# Mutating a nanobody against a Pedobacter copper chaperone

The target is a copper chaperone from Pedobacter, or possibly one domain of it: METLNLKISGMGSAHCVGVVKDIIVKQDGVAIENIALGQATVSYNPEKVKPETIIQEIEKMGYKVDQ

The starting nanobody, numbered sequentially along its chain: QVQLVESGGGLVQAGGSLRLSCAASGRTSSILAMGWFRQAQGKEREFVATIYLKLGLTYYTNSVKGRFTISRDDATNTVYLQMNSLKPEDTAIYYCAALIRGRRLDYADPRAYTYWGQGTQVTVSS

Predicted structure:
């Protein structure tokens, strides 16, 4: 498991934190270590998922991830 | 450039059911989520339910959980609100709304939604 730290714009409320959390946990091989307004720390299995895919799924839902 | 048309409102006895429909047309590719809000006489418009179209994630206000179900038919760009076990407190004008890319993303805030339908009246008699 490797660690990925994400800065996420567009998260203006607790509702947005919940949506981003639900996006992340739908992905196989990804777990949330911490999530709050504007940021998430996830652990992922690099044999199951790439960081680019995690970021793309968040951005498909309208958020923006700083890379 | 998105039009939303609601249907399915009406008068129903308490304990009854109604199904609201919202058909989206126009440039629908920008829609991230479609939701329902309601406004009772003398009250502010309040969040009821929303569905995010990509992943099918759904969210509900607490007072309707277990009674209302939001769903989408991808083939018809139509979102439904199945309302069961209706109570007089559910009486309101129900509005369909669309949340689009590049806007505020709080699904429970009516100001996050760019496009609105005209509303359909739901009246629940005791």
């Amino acid at each position: 498991m490797e660690t990925l730290n994400l800065k996420i714009s567009g998260m203006g409320s607790a509702h947005c934190v919940g949506v981003v959390k639900d996006i992340i946990v739908k992905q196989d091989g990804v777990a949330i270590e911490n999530i709050a307004l504007g940021q998430a720390t996830v652990s992922y299995n690099p044999e199951k998922v790439k960081p680019e895919t995690i970021i793309q799924e968040i951005e498909k839902m309208g958020y923006k991830v700083d890379q | 450039q998105v039009q939303l048309v609601e249907s399915g409102g009406g008068l129903v006895q308490a304990g009854g059911s109604l199904r609201l429909s919202c058909a989206a047309s126009g440039r629908t590719s920008s829609i991230l989520a479609m939701g329902w809000f309601r406004q009772a006489q003398g009250k502010e418009r309040e969040f009821v339910a929303t569905i995010y179209l990509k992943l099918g994630l759904t969210y509900y206000t607490n007072s309707v959980k277990g009674r209302f179900t939001i769903s989408r038919d991808d083939a018809t760009n139509t979102v439904y609100l199945q309302m069961n076990s209706l109570k007089p407190e559910d009486t309101a004008i129900y509005y369909c709304a669309a949340l689009i890319r590049g806007r505020r993303l709080d699904y429970a805030d009516p100001r996050a939604y760019t496009y609105w339908g005209q509303g359909t009246q739901v009246t629940v008699s005791s």

All structures and binding changes described here are computational predictions, not experimental observations.

## Trial 1: leucine 57 to serine, tyrosine 107 to arginine

What happens when CDR2 and CDR3 each receive a more polar residue? The variant underperforms badly in silico, and the starting design stays. Leu57 rests against the target's Asp22 and Lys26, and Tyr107 against its His15 and Val19. The variant cannot be placed reliably on the target. Lost nonpolar packing is a plausible cause, at either position or both.

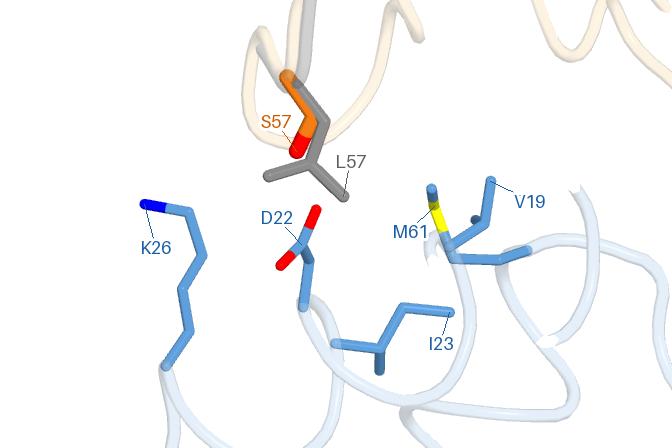
Leucine 57 to serine near target Asp22 and Lys26, with old side chains gray, new ones orange and target residues blue. Dashes in these pictures mark polar contacts in a single prediction; the text goes by what most predictions agree on, which may be fewer bonds.

## Trial 2: tyrosine 52 to valine, leucine 55 to tyrosine

Can CDR2 move its aromatic ring to another position? The move is computed to be unfavorable. Tyr52 covers the target's Val19 and Met61, whereas the shorter valine makes no lasting contact. Tyr55 keeps leucine's packing on target Ile23, Lys26 and Met61 and adds a hydrogen bond to Glu57.

Nearby, binder Lys54 forms a salt bridge with Glu57 but approaches the like-charged Lys60, while binder Asp106 lets go of target His15. The new bonds apparently do not offset these costs.

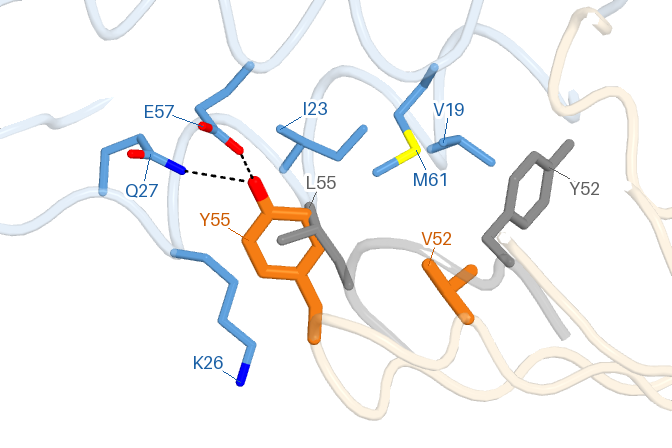
Tyrosine 52 to valine and leucine 55 to tyrosine, with target Val19, Ile23, Glu57 and Met61.

## Trial 3: lysine 54 to tyrosine

Does a ring suit this CDR2 position better than a positive charge? The mutation is predicted to be advantageous and gives the best design so far. Lys54 only grazes the target's Lys60 and Met61. Tyr54 packs against both and against Glu57, and hydrogen-bonds to Glu57 and Lys60. Tyrosine probably fits because its ring can lie along long side chains and its hydroxyl can bond without bringing another positive charge near Lys60.

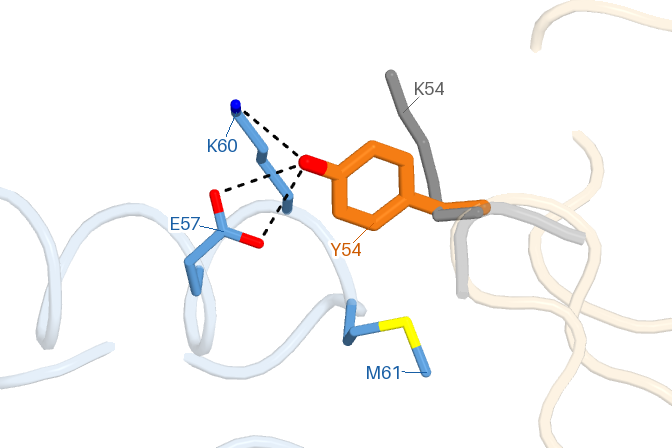
Lysine 54 to tyrosine, with target Glu57, Lys60 and Met61.

## Trial 4: tyrosine 52 to asparagine, leucine 55 to isoleucine

How does CDR2 respond to a small amide and a differently branched side chain? The pair ranks far worse and is dropped. Tyr52 and Leu55 meet on the target's Met61, but the variant has no dependable pose. Asparagine offers little surface for covering target Val19 and Met61, making it the likelier culprit, though isoleucine may contribute.

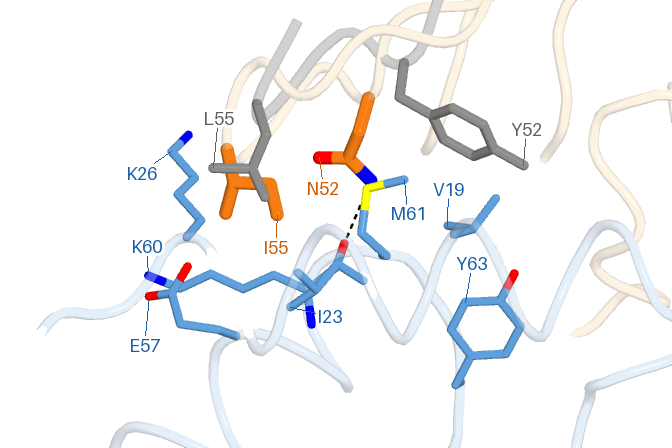
Tyrosine 52 to asparagine and leucine 55 to isoleucine, with target Val19, Ile23 and Met61.

## Trial 5: tyrosine 54 to tryptophan, leucine 55 to isoleucine, leucine 105 to methionine, tyrosine 107 to isoleucine

Are hydrophobic side chains interchangeable across CDR2 and CDR3? This set is a large predicted loss. It removes the hydroxyl of Tyr54, reshapes Leu55, and replaces both Leu105, which lies on the target's Gly62 and Tyr63, and the Tyr107 ring on its His15 and Val19. No trustworthy complex emerges, suggesting that shape matters as well as hydrophobicity.

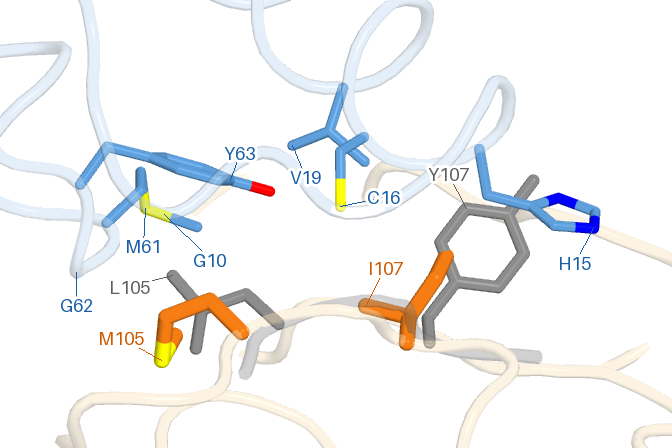
Leucine 105 to methionine and tyrosine 107 to isoleucine, with target His15, Val19, Gly62 and Tyr63.

## Trial 6: tyrosine 59 to lysine, arginine 101 to lysine

What does a lysine in each of CDR2 and CDR3 bring? The combination is predicted to be very damaging. Tyr59 packs on the target's Val19 and Asp22 and hydrogen-bonds to Asp22; lysine trades all this for a salt bridge to Asp22. Arg101 bonds to the backbone of target Glu59 and Lys60, while Lys101 finds no stable partner. Binder Leu57 also shifts from target Lys26 to Val19. An exposed salt bridge seems poor compensation, and lysine lacks arginine's broad, forked bonding group.

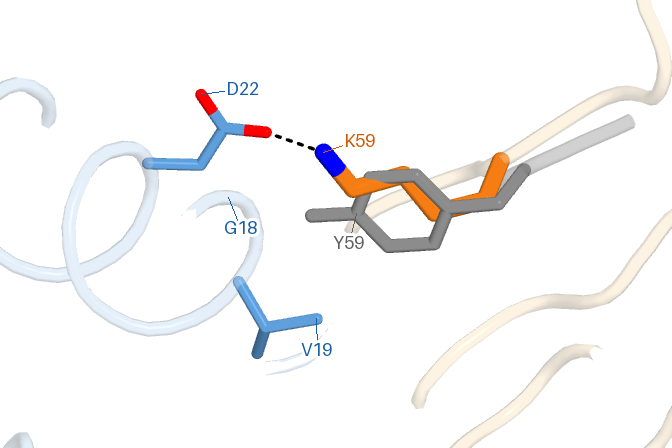
Tyrosine 59 to lysine, with target Gly18, Val19 and Asp22.

## Trial 7: tyrosine 54 to glutamine, aspartate 106 to alanine

Will an amide in CDR2 and a methyl group in CDR3 serve? The variant ranks much worse. Gln54 touches only the target's Met61, giving up the bonds to Glu57 and Lys60. Asp106 hydrogen-bonds to target Ser13 and His15, whereas alanine merely rests on Gly12. Binder Leu105 gains backbone bonds to target Gly10 and Gly12, which apparently cannot replace the lost side-chain bonds.

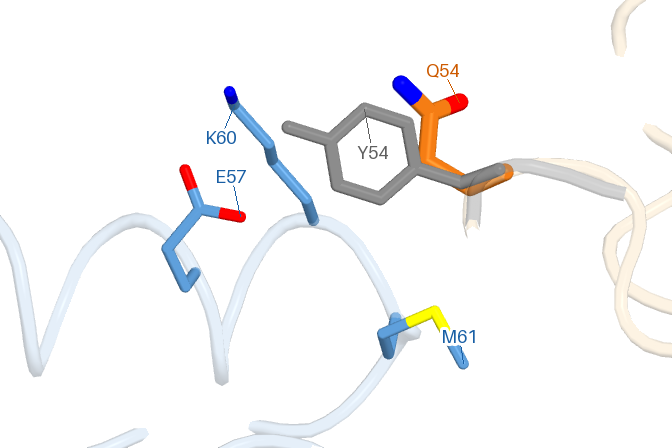
Tyrosine 54 to glutamine, with target Glu57, Lys60 and Met61.

## Trial 8: leucine 55 to alanine, tyrosine 59 to aspartate, arginine 104 to phenylalanine, aspartate 106 to glutamine

How does the binder take rearranged charges and a trimmed leucine? The result is computed to be strongly unfavorable, with no reliable pose. Asp59 would put a negative charge beside the target's Asp22, and Gln106 changes the length and charge of the partner of target Ser13 and His15. Ala55 offers less packing than leucine, while Arg104 only brushes target Gly12 to begin with. Their individual effects cannot be separated.

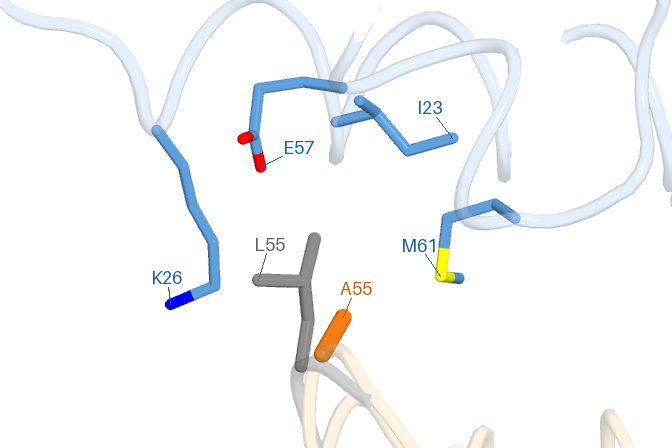
Leucine 55 to alanine, with target Ile23, Lys26, Glu57 and Met61.

## Trial 9: isoleucine 100 to valine, alanine 112 to serine

Do two modest CDR3 mutations make a difference? Together they outperform the best design so far in silico and join Tyr54. Neither position holds a contact with the target before or after, so the contacts do not explain the result. An effect on loop shape is one possibility.

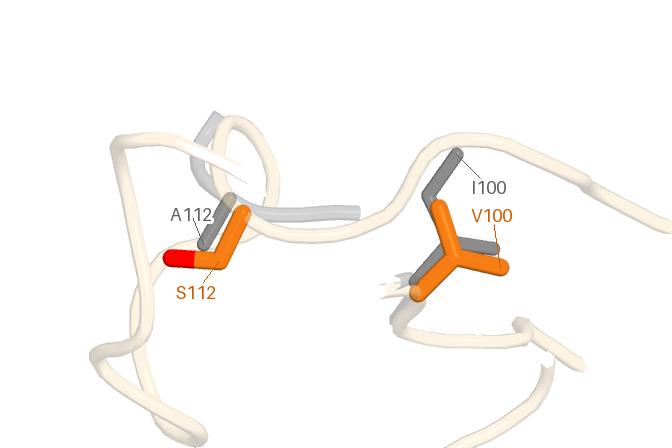
Isoleucine 100 to valine and alanine 112 to serine, with no target residue close enough to draw.

## Trial 10: aspartate 109 to asparagine

What follows from neutralizing this CDR3 charge? The mutation is a predicted loss and is not kept. Neither side chain steadily touches the target, yet binder Asp106 stops packing on target His15. Asp109 may help hold the loop in position.

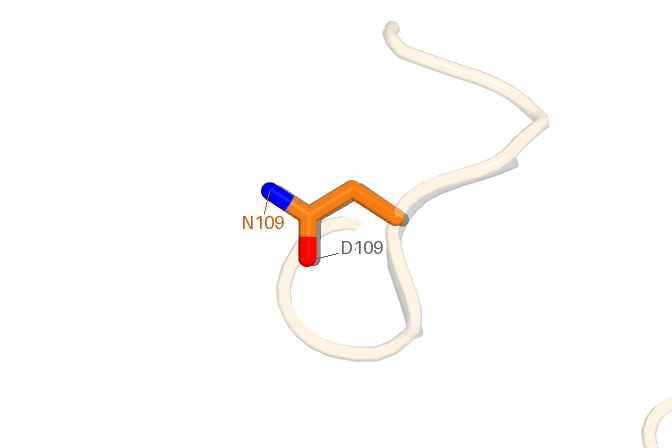
Aspartate 109 to asparagine, with no target residue close enough to draw.

## Trial 11: tyrosine 52 to histidine

Can one ring stand in for another in CDR2? Histidine is predicted to be highly damaging, and the binder's placement becomes uncertain. This mutation comes alone, so it isolates position 52. The smaller, more polar ring probably cannot cover the target's Val19 and Met61 as tyrosine does, which also fits the results with valine and asparagine.

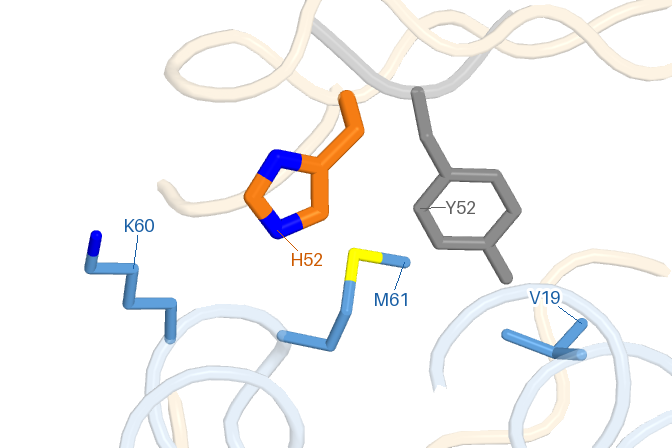
Tyrosine 52 to histidine, with target Val19, Lys60 and Met61.

## Trial 12: tyrosine 54 to isoleucine, arginine 103 to serine, leucine 105 to phenylalanine, arginine 111 to serine

What if CDR2 gives up a ring while CDR3 gains one and sheds positive charge? The variant underperforms by a wide margin in silico. Ile54 retains only packing on the target's Lys60 and has no hydroxyl for bonding. Phe105 keeps leucine's contact with target Gly62 and Tyr63 and makes backbone bonds to Gly10 and Gly12. Ser103 just grazes target Gly10, and position 111 stays clear. As in trial 7, new backbone bonds do not seem to make up for losing Tyr54, though the other mutations may also cost something.

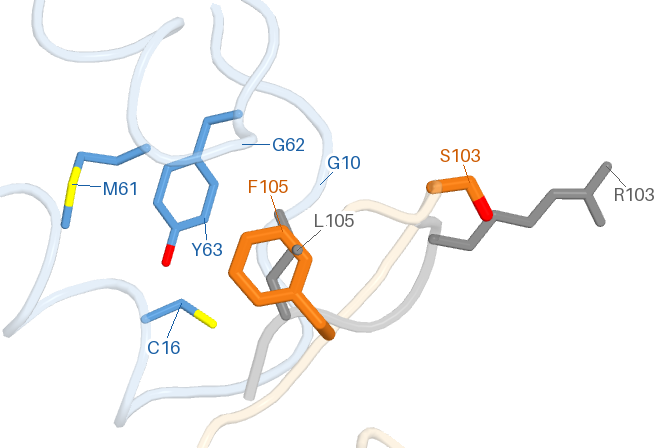
Arginine 103 to serine and leucine 105 to phenylalanine, with target Gly10, Gly62 and Tyr63.

## Trial 13: tyrosine 54 to glutamate, leucine 55 to threonine, tyrosine 59 to glutamate, leucine 105 to serine

How do acids and small hydroxyl side chains fare in CDR2 and CDR3? They bring a large predicted loss and no convincing pose. The glutamates would face the target's own acids, Glu57 and Asp22, while threonine and serine reduce the nonpolar surface against its Met61 and Tyr63. Both repulsion and lost packing are plausible causes.

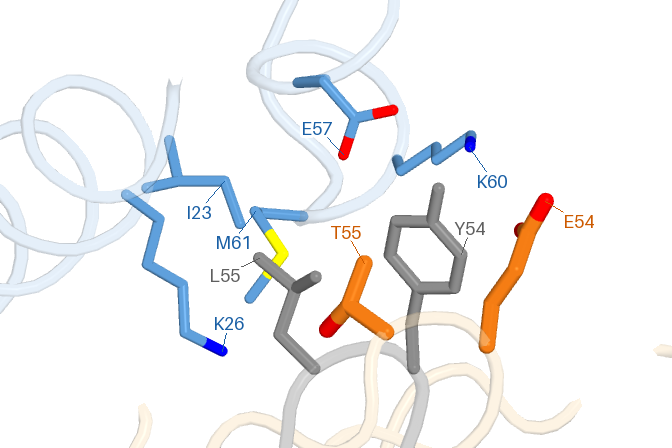
Tyrosine 54 to glutamate and leucine 55 to threonine, with target Ile23, Glu57, Lys60 and Met61.

## Trial 14: arginine 104 to glycine, threonine 114 to alanine

Does CDR3 need these side chains? Their replacement is predicted to be tolerated, with about the same rank, and the best design so far stays. Neither position has a persistent target contact in either form, so there seems little to lose.

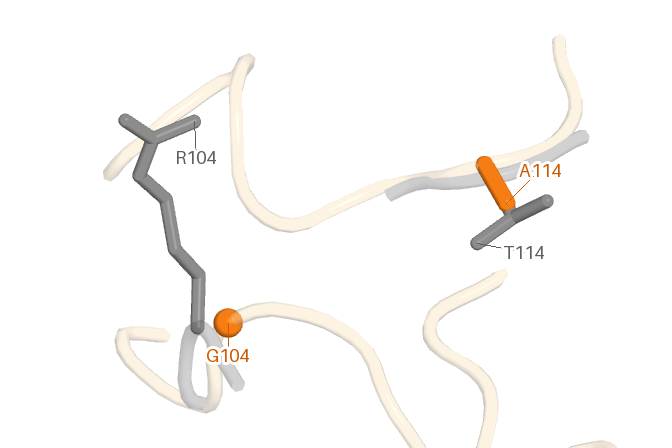
Arginine 104 to glycine and threonine 114 to alanine, with no target residue close enough to draw.

## Trial 15: methionine 34 to isoleucine, arginine 104 to glycine

What if the same glycine is paired with a CDR1 mutation? The pair is computed to be about neutral and is not adopted. Like position 104, position 34 makes no steady contact with the target before or after.

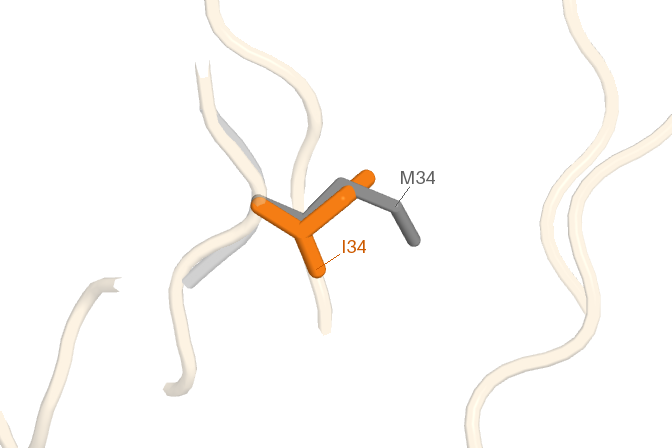
Methionine 34 to isoleucine, with no target residue close enough to draw.

## Trial 16: tyrosine 54 to leucine, tyrosine 107 to arginine

Can CDR2 and CDR3 each exchange a tyrosine? The variant ranks far worse and cannot be positioned with confidence. Leucine cannot reproduce the hydrogen bonds to the target's Glu57 and Lys60, and arginine puts a flexible, charged chain where a ring lies on target His15 and Val19. Either could be responsible.

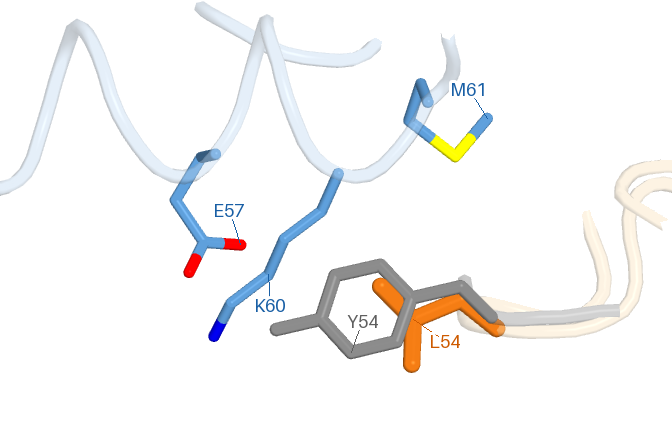
Tyrosine 54 to leucine, with target Glu57, Lys60 and Met61.

## Trial 17: methionine 34 to isoleucine, leucine 55 to serine, arginine 104 to glycine, threonine 114 to alanine

What happens when a serine in CDR2 joins the mutations of trials 14 and 15? The combination is a predicted gain, and all of it passes into the best design so far. Ser55 keeps contact with the target's Met61 but gives up leucine's hold on Ile23 and Lys26. Binder Leu57 takes over Ile23 and Tyr59 packs on target Asp22, although Tyr54 leaves Met61.

The other mutated positions remain away from the target and were neutral in pairs. That points to serine, perhaps by letting its neighbors settle, but it is never tested alone.

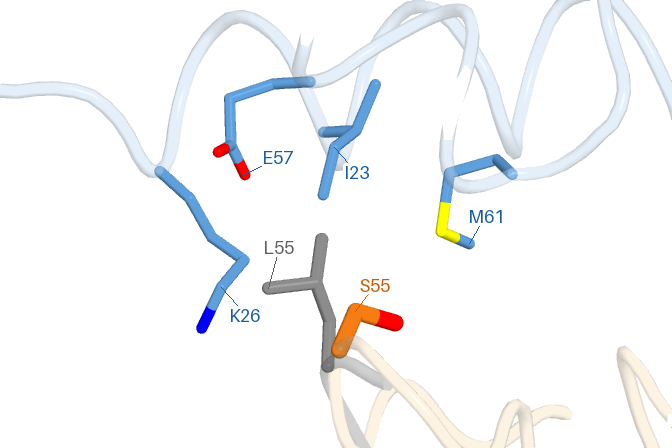
Leucine 55 to serine, with target Ile23, Lys26, Glu57 and Met61.

## Trial 18: tyrosine 52 to glutamine, tyrosine 59 to phenylalanine

Can CDR2 swap one ring for an amide and take the hydroxyl off another? This is computed to be very unfavorable, and no credible pose results. Glutamine lacks the broad face that covers the target's Val19 and Met61, and phenylalanine cannot hydrogen-bond to its Asp22. Since replacing Tyr52 alone can be so costly, the hydroxyl's own worth remains uncertain.

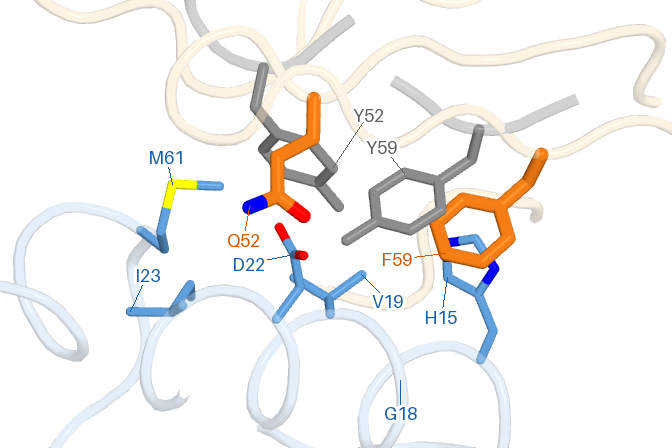
Tyrosine 52 to glutamine and tyrosine 59 to phenylalanine, with target Val19, Asp22 and Met61.

## The resulting design and what the target favors

The best design overall comes from trial 17. It ranks far better than the start, has a confidently predicted interface, and carries Ile34, Tyr54, Ser55, Val100, Gly104, Ser112 and Ala114.

Its sequence is: QVQLVESGGGLVQAGGSLRLSCAASGRTSSILAIGWFRQAQGKEREFVATIYLYSGLTYYTNSVKGRFTISRDDATNTVYLQMNSLKPEDTAIYYCAALVRGRGLDYADPRSYAYWGQGTQVTVSS

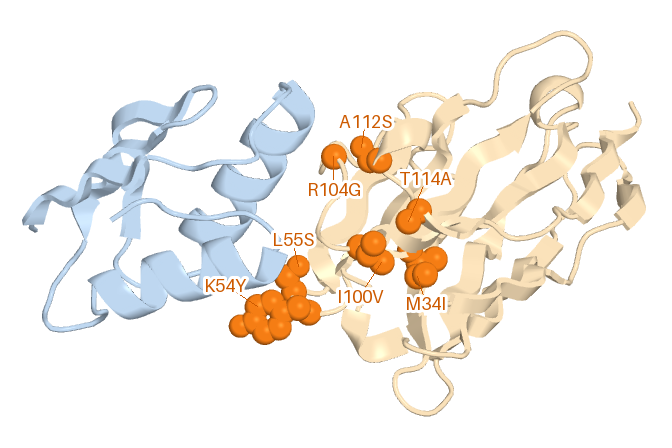
The whole final complex, with the target pale blue, the binder pale orange and the changed side chains as orange spheres.

The predictions favor tyrosines against the target's helices. Binder Tyr52 covers the hydrophobic Val19 and Met61, and Tyr54 both packs on and hydrogen-bonds to Glu57 and Lys60. These have the clearest support, from single mutations. Tyr59 on target Val19 and Asp22 and Tyr107 on His15 and Val19 also appear worth keeping, though each is changed only alongside other residues.

Around these rings, the favored design has nonpolar Leu32 on target Met61 and Gly62, Leu57 on Asp22, Ile23 and Lys26, Leu105 on Gly10, Gly62 and Tyr63, and Ala108 on His15. Binder Asp106 hydrogen-bonds to target Ser13 and His15, and Arg101 to the backbone of Glu59. Position 55 can be as small as serine, and Asp109 seems to help indirectly.

The predictions argue against smaller or more polar replacements for the tyrosines, against trading ring packing for an exposed salt bridge, and against placing acids opposite the target's Asp22 and Glu57.